Side-chain changes in an antibody Fv against a DUF2007 domain-containing protein

The target was a bacterial DUF2007 domain-containing protein: MAFSLFRVKYVPVYTAFDVNRAWIVQEKLLCNGIKASIEVESCTQADLCASKASYSVCVPGNKANKAKELLDK

The starting antibody Fv, numbered sequentially along each chain, was: VH: EVQLLESGGGLVQPGGSLRLSCAASGFTFSKSSMSWVRQAPGKGLEWVSTIRAGGSGPYDAESVKGRFTISRDNSKNTLYLQMNSLRAEDTAVYYCAKHKIVDLDGGLARYFDPWGQGTLVTVSS VL: QSALTQPRSVSGSPGQSVTISCTGTRSDIIGNSYVSWYQQHPGKAPKVIIYDASRRPSGVPDRFSGSKSGNTASLTISGLQAEDEADYYCSAFGFKRLLFGGGTKVTVL

Here is the predicted structure of the unmutated complex.
């Protein structure tokens, strides 16, 4: 019986309603050695729902501060 | 100076296989996303495949999906394209191209810079 | 065929301006994409001249300008010079897809 792989917990560091913006942010993080994923979220929050899904760029929790610094101007 | 040099092109029969290489220098290869773009003789540019830094991807054009495999060896600063089940319509100059990401006020932008000089693949009986 | 439509050719006399359009075959392609333009002289690799629809990389003359509106991107070459005779390709960079236009040959008369 194969065991499930343990996963490092990923946390969002950037969110957009345009997948192309999320995609290029993800690429910047990858180019700086930070693993990153894009998660598509259901529109369940009234404040953020505009008939579009949201796209969150997520990184390992221990890389969140470094990722946010790289994305800041 | 950033340089990209493709090799491995040549004449091959339909149904055959060929592996292209792209030697990279002048930048940290492992931190760059890379693409193959091809151009049939007398025709326009066509994106083929992308492999991103950090192992995300690969992503292939529909016309080559299942037949071509992009890969990289970061220890050798080399990008590869394994081409299988070649067809006459795969005849083209194959370019490797580096993704460049620039910071802008209010966001990011991405484009291909630089490009290699290309290597010709001819698929003919 | 190509998801981005460009005219096959445009021409102008030295010193004049030419404009090349790039229109998505679906109405949302250009508006939802990062647009760049590439110049290619015969026998040479492409070279980027415009990125993010309107920005020039270092070393590209300011007679090259770009814009994007709705589903159309435009490249304008003002002060046309003989070395501007080349093929020009728009591209649209989006999620998991990269698209190129069919190319436009610029002829300097």

All structures and shifts in binding described here came from computation, and none was measured.

1. The variant carrying heavy-chain Gly54Pro and Tyr59Val was predicted to grip the target less tightly than the starting design. Both positions lay in CDR-H2, where Gly54 had only grazed target Leu30 and the ring of Tyr59 had rested against target Trp23. The variant could not be placed on the target with confidence, so its new contacts were unknown. Valine may have been too short to reach the tryptophan, or proline may have strained a loop that relied on the flexibility of glycine. The starting sequence remained the working design.

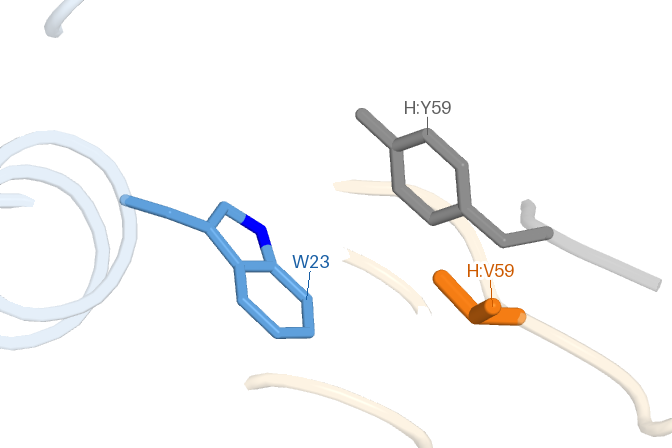
Heavy-chain Tyr59Val is shown beside target Trp23, with the old side chain in gray, the new one in orange and the target in blue. These views use one predicted model apiece and draw its polar contacts as dashes; the text counts only contacts that most of the models share.

2. The predicted affinity conferred by heavy-chain Tyr59His, Asp103Glu and Ala109Val trailed that of the working design. Tyr59 had lain against target Trp23, while in CDR-H3 Asp103 had formed a salt bridge with target Lys28 and Ala109 had brushed target Ile24. No reliable model of the new complex emerged. Histidine offered a smaller, more polar ring, glutamate carried the same charge on a longer arm, and valine added bulk close to the backbone. Any of these could have disturbed the fit, and none was kept.

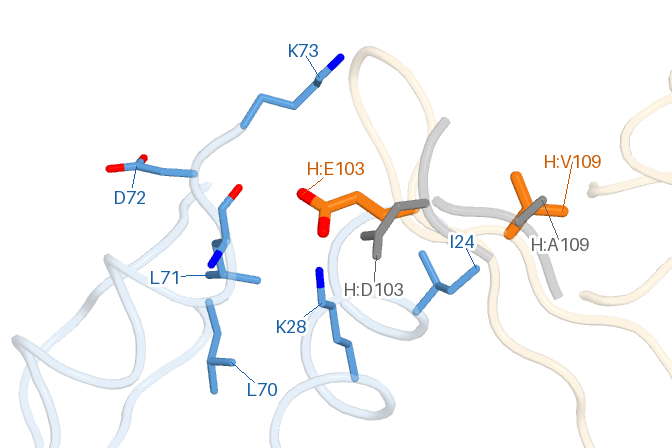
Heavy-chain Asp103Glu and Ala109Val are overlaid on the earlier design's pose, near target residues including Ile24 and Lys28.

3. Heavy-chain Arg52Gln and Leu108Phe together improved predicted binding. In CDR-H2, Arg52 had lain along target Trp23 and Glu27, hydrogen-bonding to target Gln26 and the backbone of Trp23; the shorter glutamine leaned on target Leu30 instead. In CDR-H3, Phe108 kept the leucine's contacts with target Ile24, Val25 and Lys28 and also reached target Leu71, in another helix. Elsewhere, heavy-chain Ser33 and Arg110 gained packing against target Glu27 and Trp23 respectively, and light-chain Lys96 left Trp23. The larger ring plausibly covered the hydrophobic patch more fully, although neither change was tested alone. Both entered the working design.

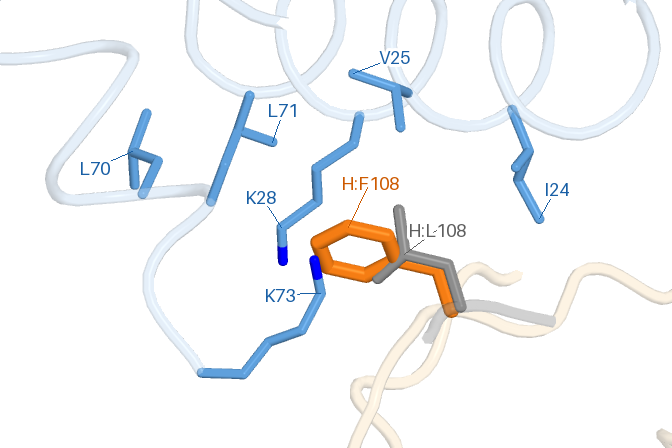
Heavy-chain Leu108Phe is shown among target residues including Ile24, Val25, Lys28 and Leu71.

4. The form bearing heavy-chain Gly106Pro with light-chain Ser33Pro and Phe95Glu was predicted to hold the target far less tightly. Gly106 in CDR-H3 and Ser33 in CDR-L1 had made only glancing contact, with target Lys73 and Asn20 respectively. Phe95 in CDR-L3 had done more, packing against target Val19 and Trp23 while its backbone hydrogen-bonded to Asn20. The variant had no dependable pose. A carboxylate would be a poor substitute for a ring on that nonpolar surface, but either proline might also have distorted its loop. The changes were discarded.

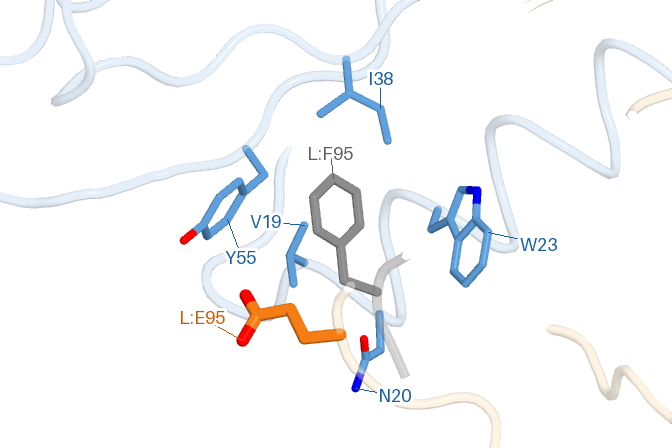
Light-chain Phe95Glu is superimposed on the earlier design's pose, with target residues including Val19, Asn20, Trp23 and Ile38.

5. The computed affinity with light-chain Phe93Ile fell below that of the working design. This CDR-L3 phenylalanine had scarcely reached target Asn20 and Trp23, whereas isoleucine settled against Trp23. The heavy chain's contacts shifted as well: its Lys31 met target Cys31, its Ser56 met target Leu30, and its Gln52 hydrogen-bonded to target Gln26. In exchange, heavy-chain Ser33, Ala53 and Tyr59 lost their packing with target Glu27, Cys31 and Trp23 respectively. The losses may have outweighed the gains, and Phe93 stayed.

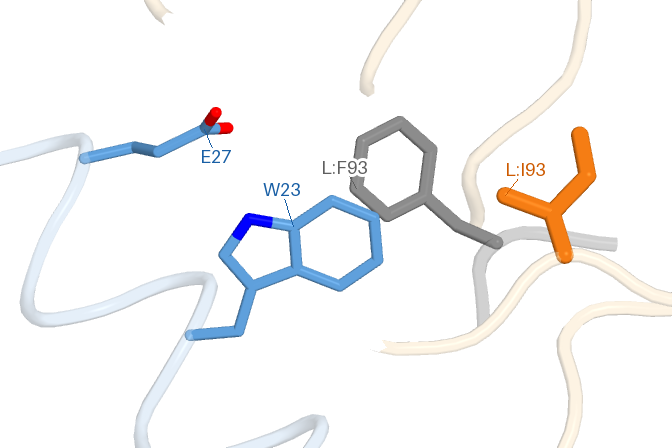
Light-chain Phe93Ile is shown with target Trp23 and Glu27.

6. Heavy-chain Ser33Tyr and Ile101Leu, combined with light-chain Leu98Ile, greatly weakened predicted binding. Ser33 in CDR-H1 had both touched and hydrogen-bonded to target Glu27, Ile101 in CDR-H3 had lain across target Glu27 and Lys28, and Leu98 in CDR-L3 had skimmed target Trp23. The new contacts could not be established. Crowding by a tyrosine in the space of a serine was a reasonable suspicion, though the altered branching at the other positions could have contributed. The working design was left as it was.

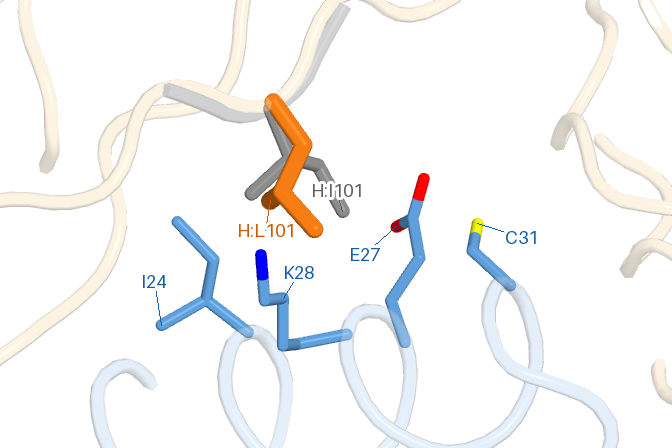
Heavy-chain Ile101Leu is laid over the earlier design's pose, beside target Ile24, Glu27, Lys28 and Cys31.

7. The heavy-chain Gln52Glu form was predicted to grip the target much less tightly. Gln52 had rested on target Leu30, and with glutamate in its place the complex could not be modelled with confidence. Because the two side chains are almost the same shape, the result pointed to their chemistry. The change removed a hydrogen-bond donor and probably set a negative charge close to that of target Glu27, a repulsion that neither arginine nor glutamine would have suffered. Glutamine was retained.

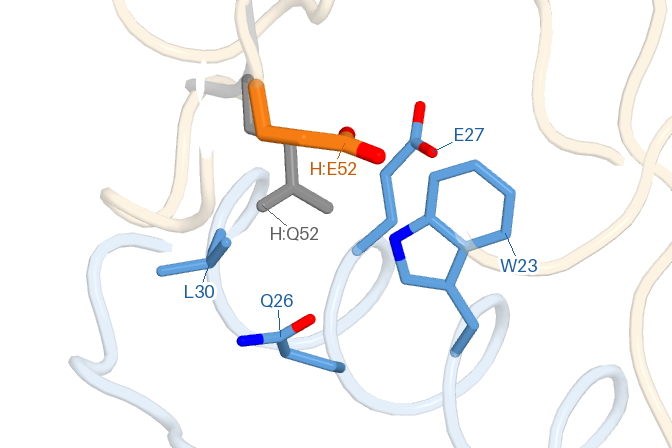
Heavy-chain Gln52Glu is overlaid on the earlier design's pose, with target Trp23, Gln26, Glu27 and Leu30.

8. The affinity expected from light-chain Leu98Lys trailed that of the working design. Leucine had made marginal contact with target Trp23, and lysine made no lasting contact with the target at all. So small a loss did not readily explain the result, although a new charge may have been unwelcome among the neighboring binder side chains. The change was dropped.

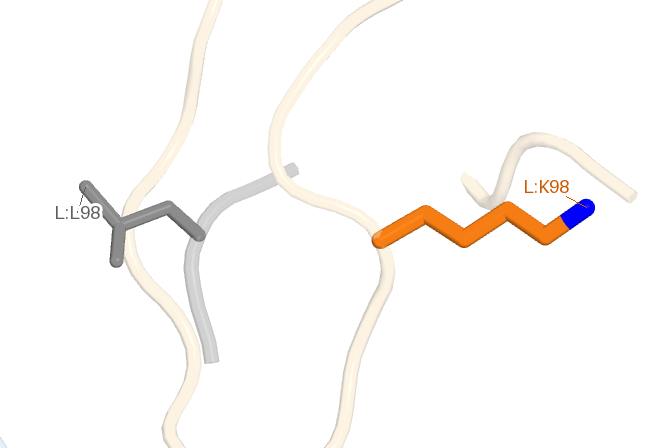
Light-chain Leu98Lys is shown with the old binder laid onto the new pose and no target residue near enough to draw.

9. Heavy-chain Ser33Thr with light-chain Tyr34Phe sharply weakened binding in the prediction. Ser33 had hydrogen-bonded to target Glu27, and Tyr34 in CDR-L1 had pressed against target Asn20 and Ile24. Both changes were conservative, one adding a methyl group and the other removing a hydroxyl, yet no trustworthy pose resulted. Together with variant 6, this suggested that heavy-chain position 33 had little spare room, but the missing tyrosine hydroxyl could equally have mattered here. Neither change was carried forward.

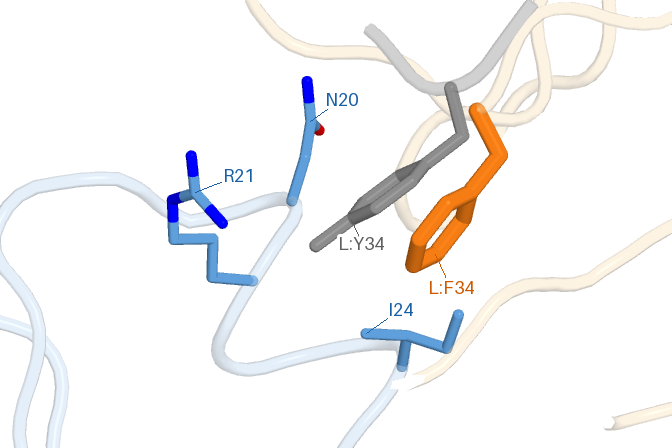
Light-chain Tyr34Phe is superimposed on the earlier design's pose, next to target Asn20, Arg21 and Ile24.

10. With heavy-chain Asp103Gln and light-chain Arg97Asn, the binder was predicted to hold the target far more loosely. Asp103 had paired with the charge of target Lys28, while Arg97 in CDR-L3 had only brushed target Trp23. The variant's placement was uncertain, but a neutral glutamine could not have preserved the salt bridge. That loss was a likely contributor, though a role for Arg97 in supporting its loop could not be excluded. Both original residues stayed.

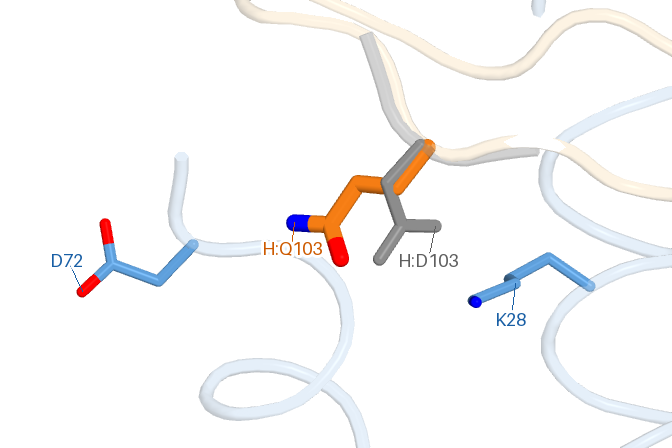
Heavy-chain Asp103Gln is laid over the earlier design's pose, with target Lys28 and Asp72.

11. The predicted affinity conferred by heavy-chain Arg110Met far exceeded that of the working design. This CDR-H3 arginine had stretched across target Trp23, Ile24 and Glu27 and formed a salt bridge with Glu27. Methionine gave up the bridge and kept the packing on Trp23 and Ile24. Meanwhile, heavy-chain Gln52 gained hydrogen bonds to target Gln26 and Glu27, and light-chain Tyr34 reached Trp23, while heavy-chain Ser33, Ala53 and Tyr59 lost packing contacts. A charged group must shed water to enter an interface, and the salt bridge may not have repaid that cost. A flexible, nonpolar side chain apparently suited the site better, with Glu27 taking neutral partners instead. Met110 joined the working design.

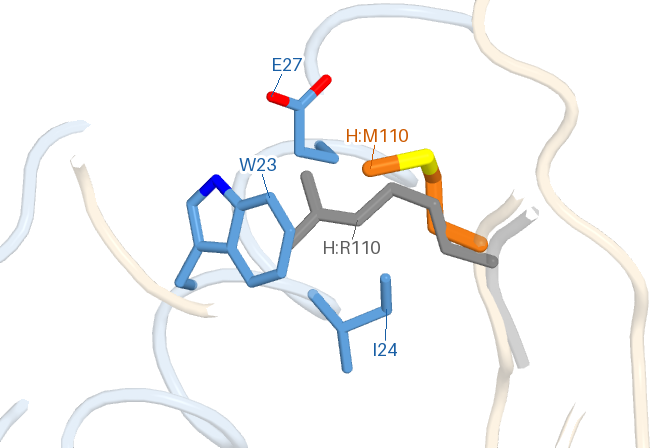
Heavy-chain Arg110Met is shown with target Trp23, Ile24 and Glu27.

12. Light-chain Phe93Ile, now tried alongside heavy-chain Met110, weakened predicted binding. Phe93 had by this stage come to rest on target Trp23; isoleucine touched target Asn20, Trp23 and Ile24 and made a backbone hydrogen bond to Asn20. Heavy-chain Tyr59 regained Trp23, heavy-chain His99 hydrogen-bonded to target Glu27, and light-chain Tyr34 met target Arg21. However, Met110 and Tyr34 both lost Trp23, and light-chain Phe95 lost its backbone bond to Asn20. The added contacts may have displaced more valuable ones, and the change was not kept.

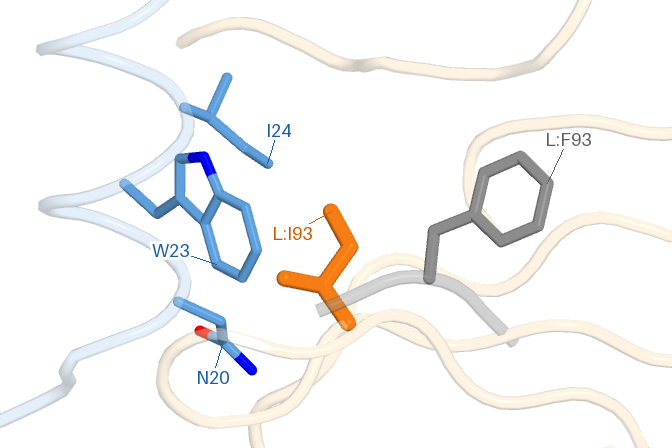
Light-chain Phe93Ile is shown with target Asn20, Trp23 and Ile24.

13. The light-chain Lys96Pro form was predicted to grip the target about as tightly as the working design. Lys96 in CDR-L3 had no persistent target contact, and proline only grazed target Trp23. Heavy-chain Ile101 and Met110 picked up target Cys31 and Glu27 respectively, light-chain Tyr34 traded target Trp23 for Arg21, and heavy-chain Phe108 lost target Ile24. These exchanges seemed to cancel. The loop appeared to tolerate proline, but the working design kept lysine.

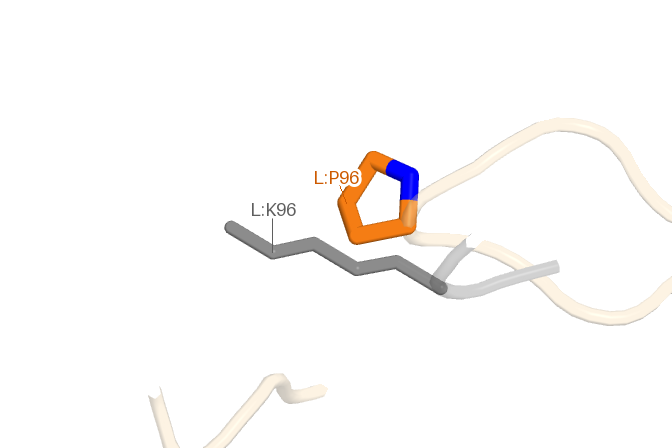
Light-chain Lys96Pro is shown with no target residue close enough to be drawn.

14. The modelled affinity with light-chain Leu98Phe fell short of that of the working design. Leucine had made no steady contact with the target, whereas the phenylalanine ring reached target Trp23. Heavy-chain Ala53 also regained target Cys31, but light-chain Tyr34 lost Trp23 and heavy-chain Gln52 lost its hydrogen bond to target Gln26. In this setting the aromatic contact apparently came at too great a cost elsewhere, and Leu98 remained.

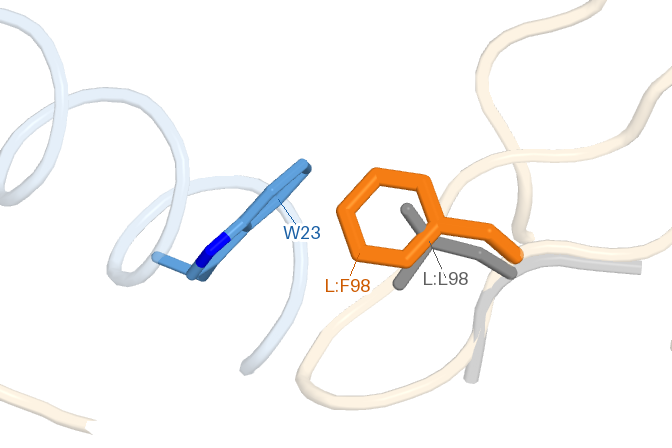
Light-chain Leu98Phe is shown beside target Trp23.

15. Light-chain Phe93Ile, Lys96Pro and Leu98Phe, made together, improved predicted binding. Where Phe93 had met only target Trp23, Ile93 spanned Asn20, Trp23 and Ile24. From positions that had lacked steady contact, Phe98 packed against Trp23 and Pro96 lightly touched it. Heavy-chain Lys31, Ile101 and Met110 gained target Gly33, Cys31 and Glu27 respectively, while heavy-chain Ala53 left target Leu30 and light-chain Tyr34 left Trp23. Singly, on the same working design, these changes had been unfavorable or neutral, so the benefit depended on combining them. Perhaps the smaller residue at 93 made room for the ring at 98 while proline steadied the loop between them; the hydrogen bonds lost in variants 12 and 14 survived here. All three changes were adopted.

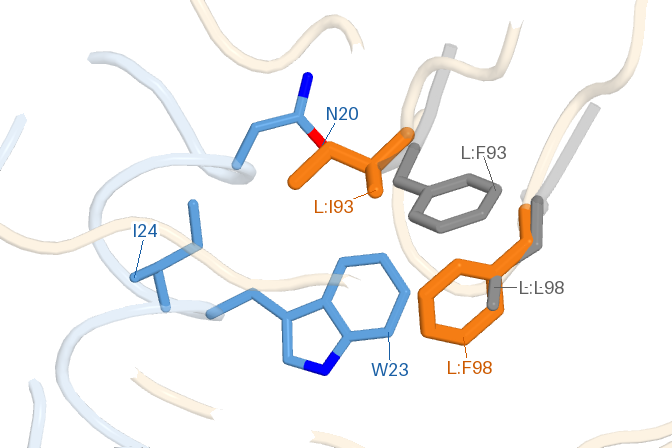
Light-chain Phe93Ile and Leu98Phe are shown with target Asn20, Trp23 and Ile24.

16. The light-chain Asn32Ser form was predicted to hold the target about as firmly as the working design. Asn32 in CDR-L1 had lain just within reach of target Asp18 and Asn20, and serine made a backbone hydrogen bond to Asn20. Asparagine had made such a bond in the starting design, which suggested that it depended little on which of these small polar side chains was present. The change was not taken up.

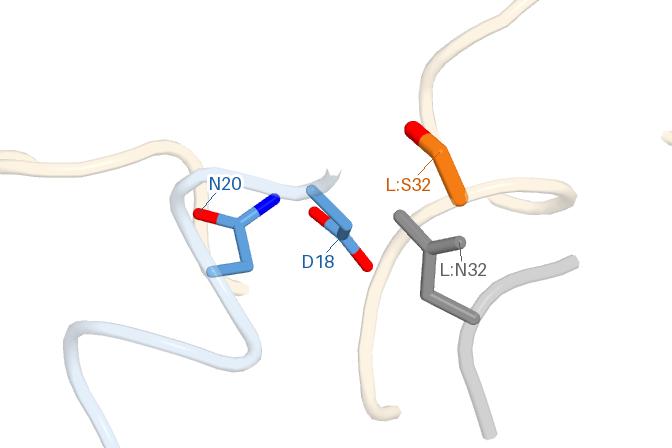
Light-chain Asn32Ser is shown with target Asp18 and Asn20.

The best design was variant 15, which carried heavy-chain Arg52Gln, Leu108Phe and Arg110Met with light-chain Phe93Ile, Lys96Pro and Leu98Phe. Its interface was modelled with confidence, and its predicted binding was far better than that of the starting design.

Its sequence was: VH: EVQLLESGGGLVQPGGSLRLSCAASGFTFSKSSMSWVRQAPGKGLEWVSTIQAGGSGPYDAESVKGRFTISRDNSKNTLYLQMNSLRAEDTAVYYCAKHKIVDLDGGFAMYFDPWGQGTLVTVSS VL: QSALTQPRSVSGSPGQSVTISCTGTRSDIIGNSYVSWYQQHPGKAPKVIIYDASRRPSGVPDRFSGSKSGNTASLTISGLQAEDEADYYCSAIGFPRFLFGGGTKVTVL

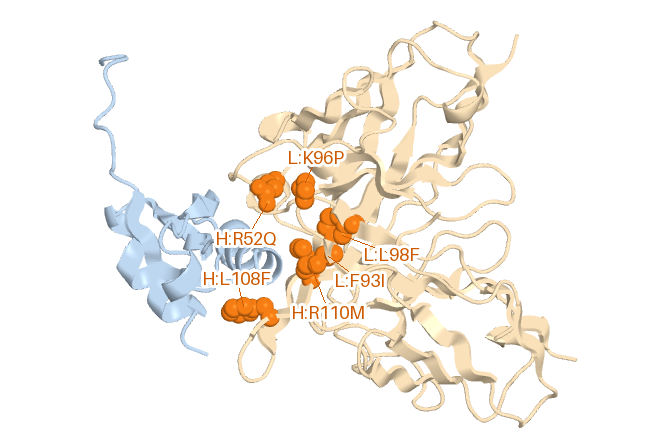
The whole final complex is shown with the target in pale blue, the binder in pale orange and the side chains that differ from the start as orange spheres.

The predictions favored a binder that covered the target helix running from Val19 to Asn32, with nonpolar side chains gathered around its Trp23 and Ile24. The clearest single preference was for methionine over arginine at heavy-chain position 110. Heavy-chain Phe108 extended the nonpolar cover to target Val25 and Leu71, and heavy-chain Ile101 lay over target Glu27, Lys28 and Cys31. The light chain supplied aromatic rings at Tyr34 and Phe95, along with Ile93 and Phe98, which were favored only when introduced together with Pro96. The polar contacts of the favored design came from neutral hydrogen-bond donors, heavy-chain Ser33 to target Glu27 and heavy-chain Gln52 to target Gln26 and Glu27, and from the negative charge of heavy-chain Asp103 opposite target Lys28.

The predictions argued against glutamate at heavy-chain position 52 and lysine at light-chain position 98. Less certainly, because the changes came in groups, they also disfavored enlarging heavy-chain Ser33, replacing heavy-chain Asp103 or putting a negative charge in place of light-chain Phe95. An added contact was not enough by itself: the predictions favored side chains that packed around target Trp23 and Ile24 while leaving the neighboring hydrogen bonds and the salt bridge to target Lys28 in place.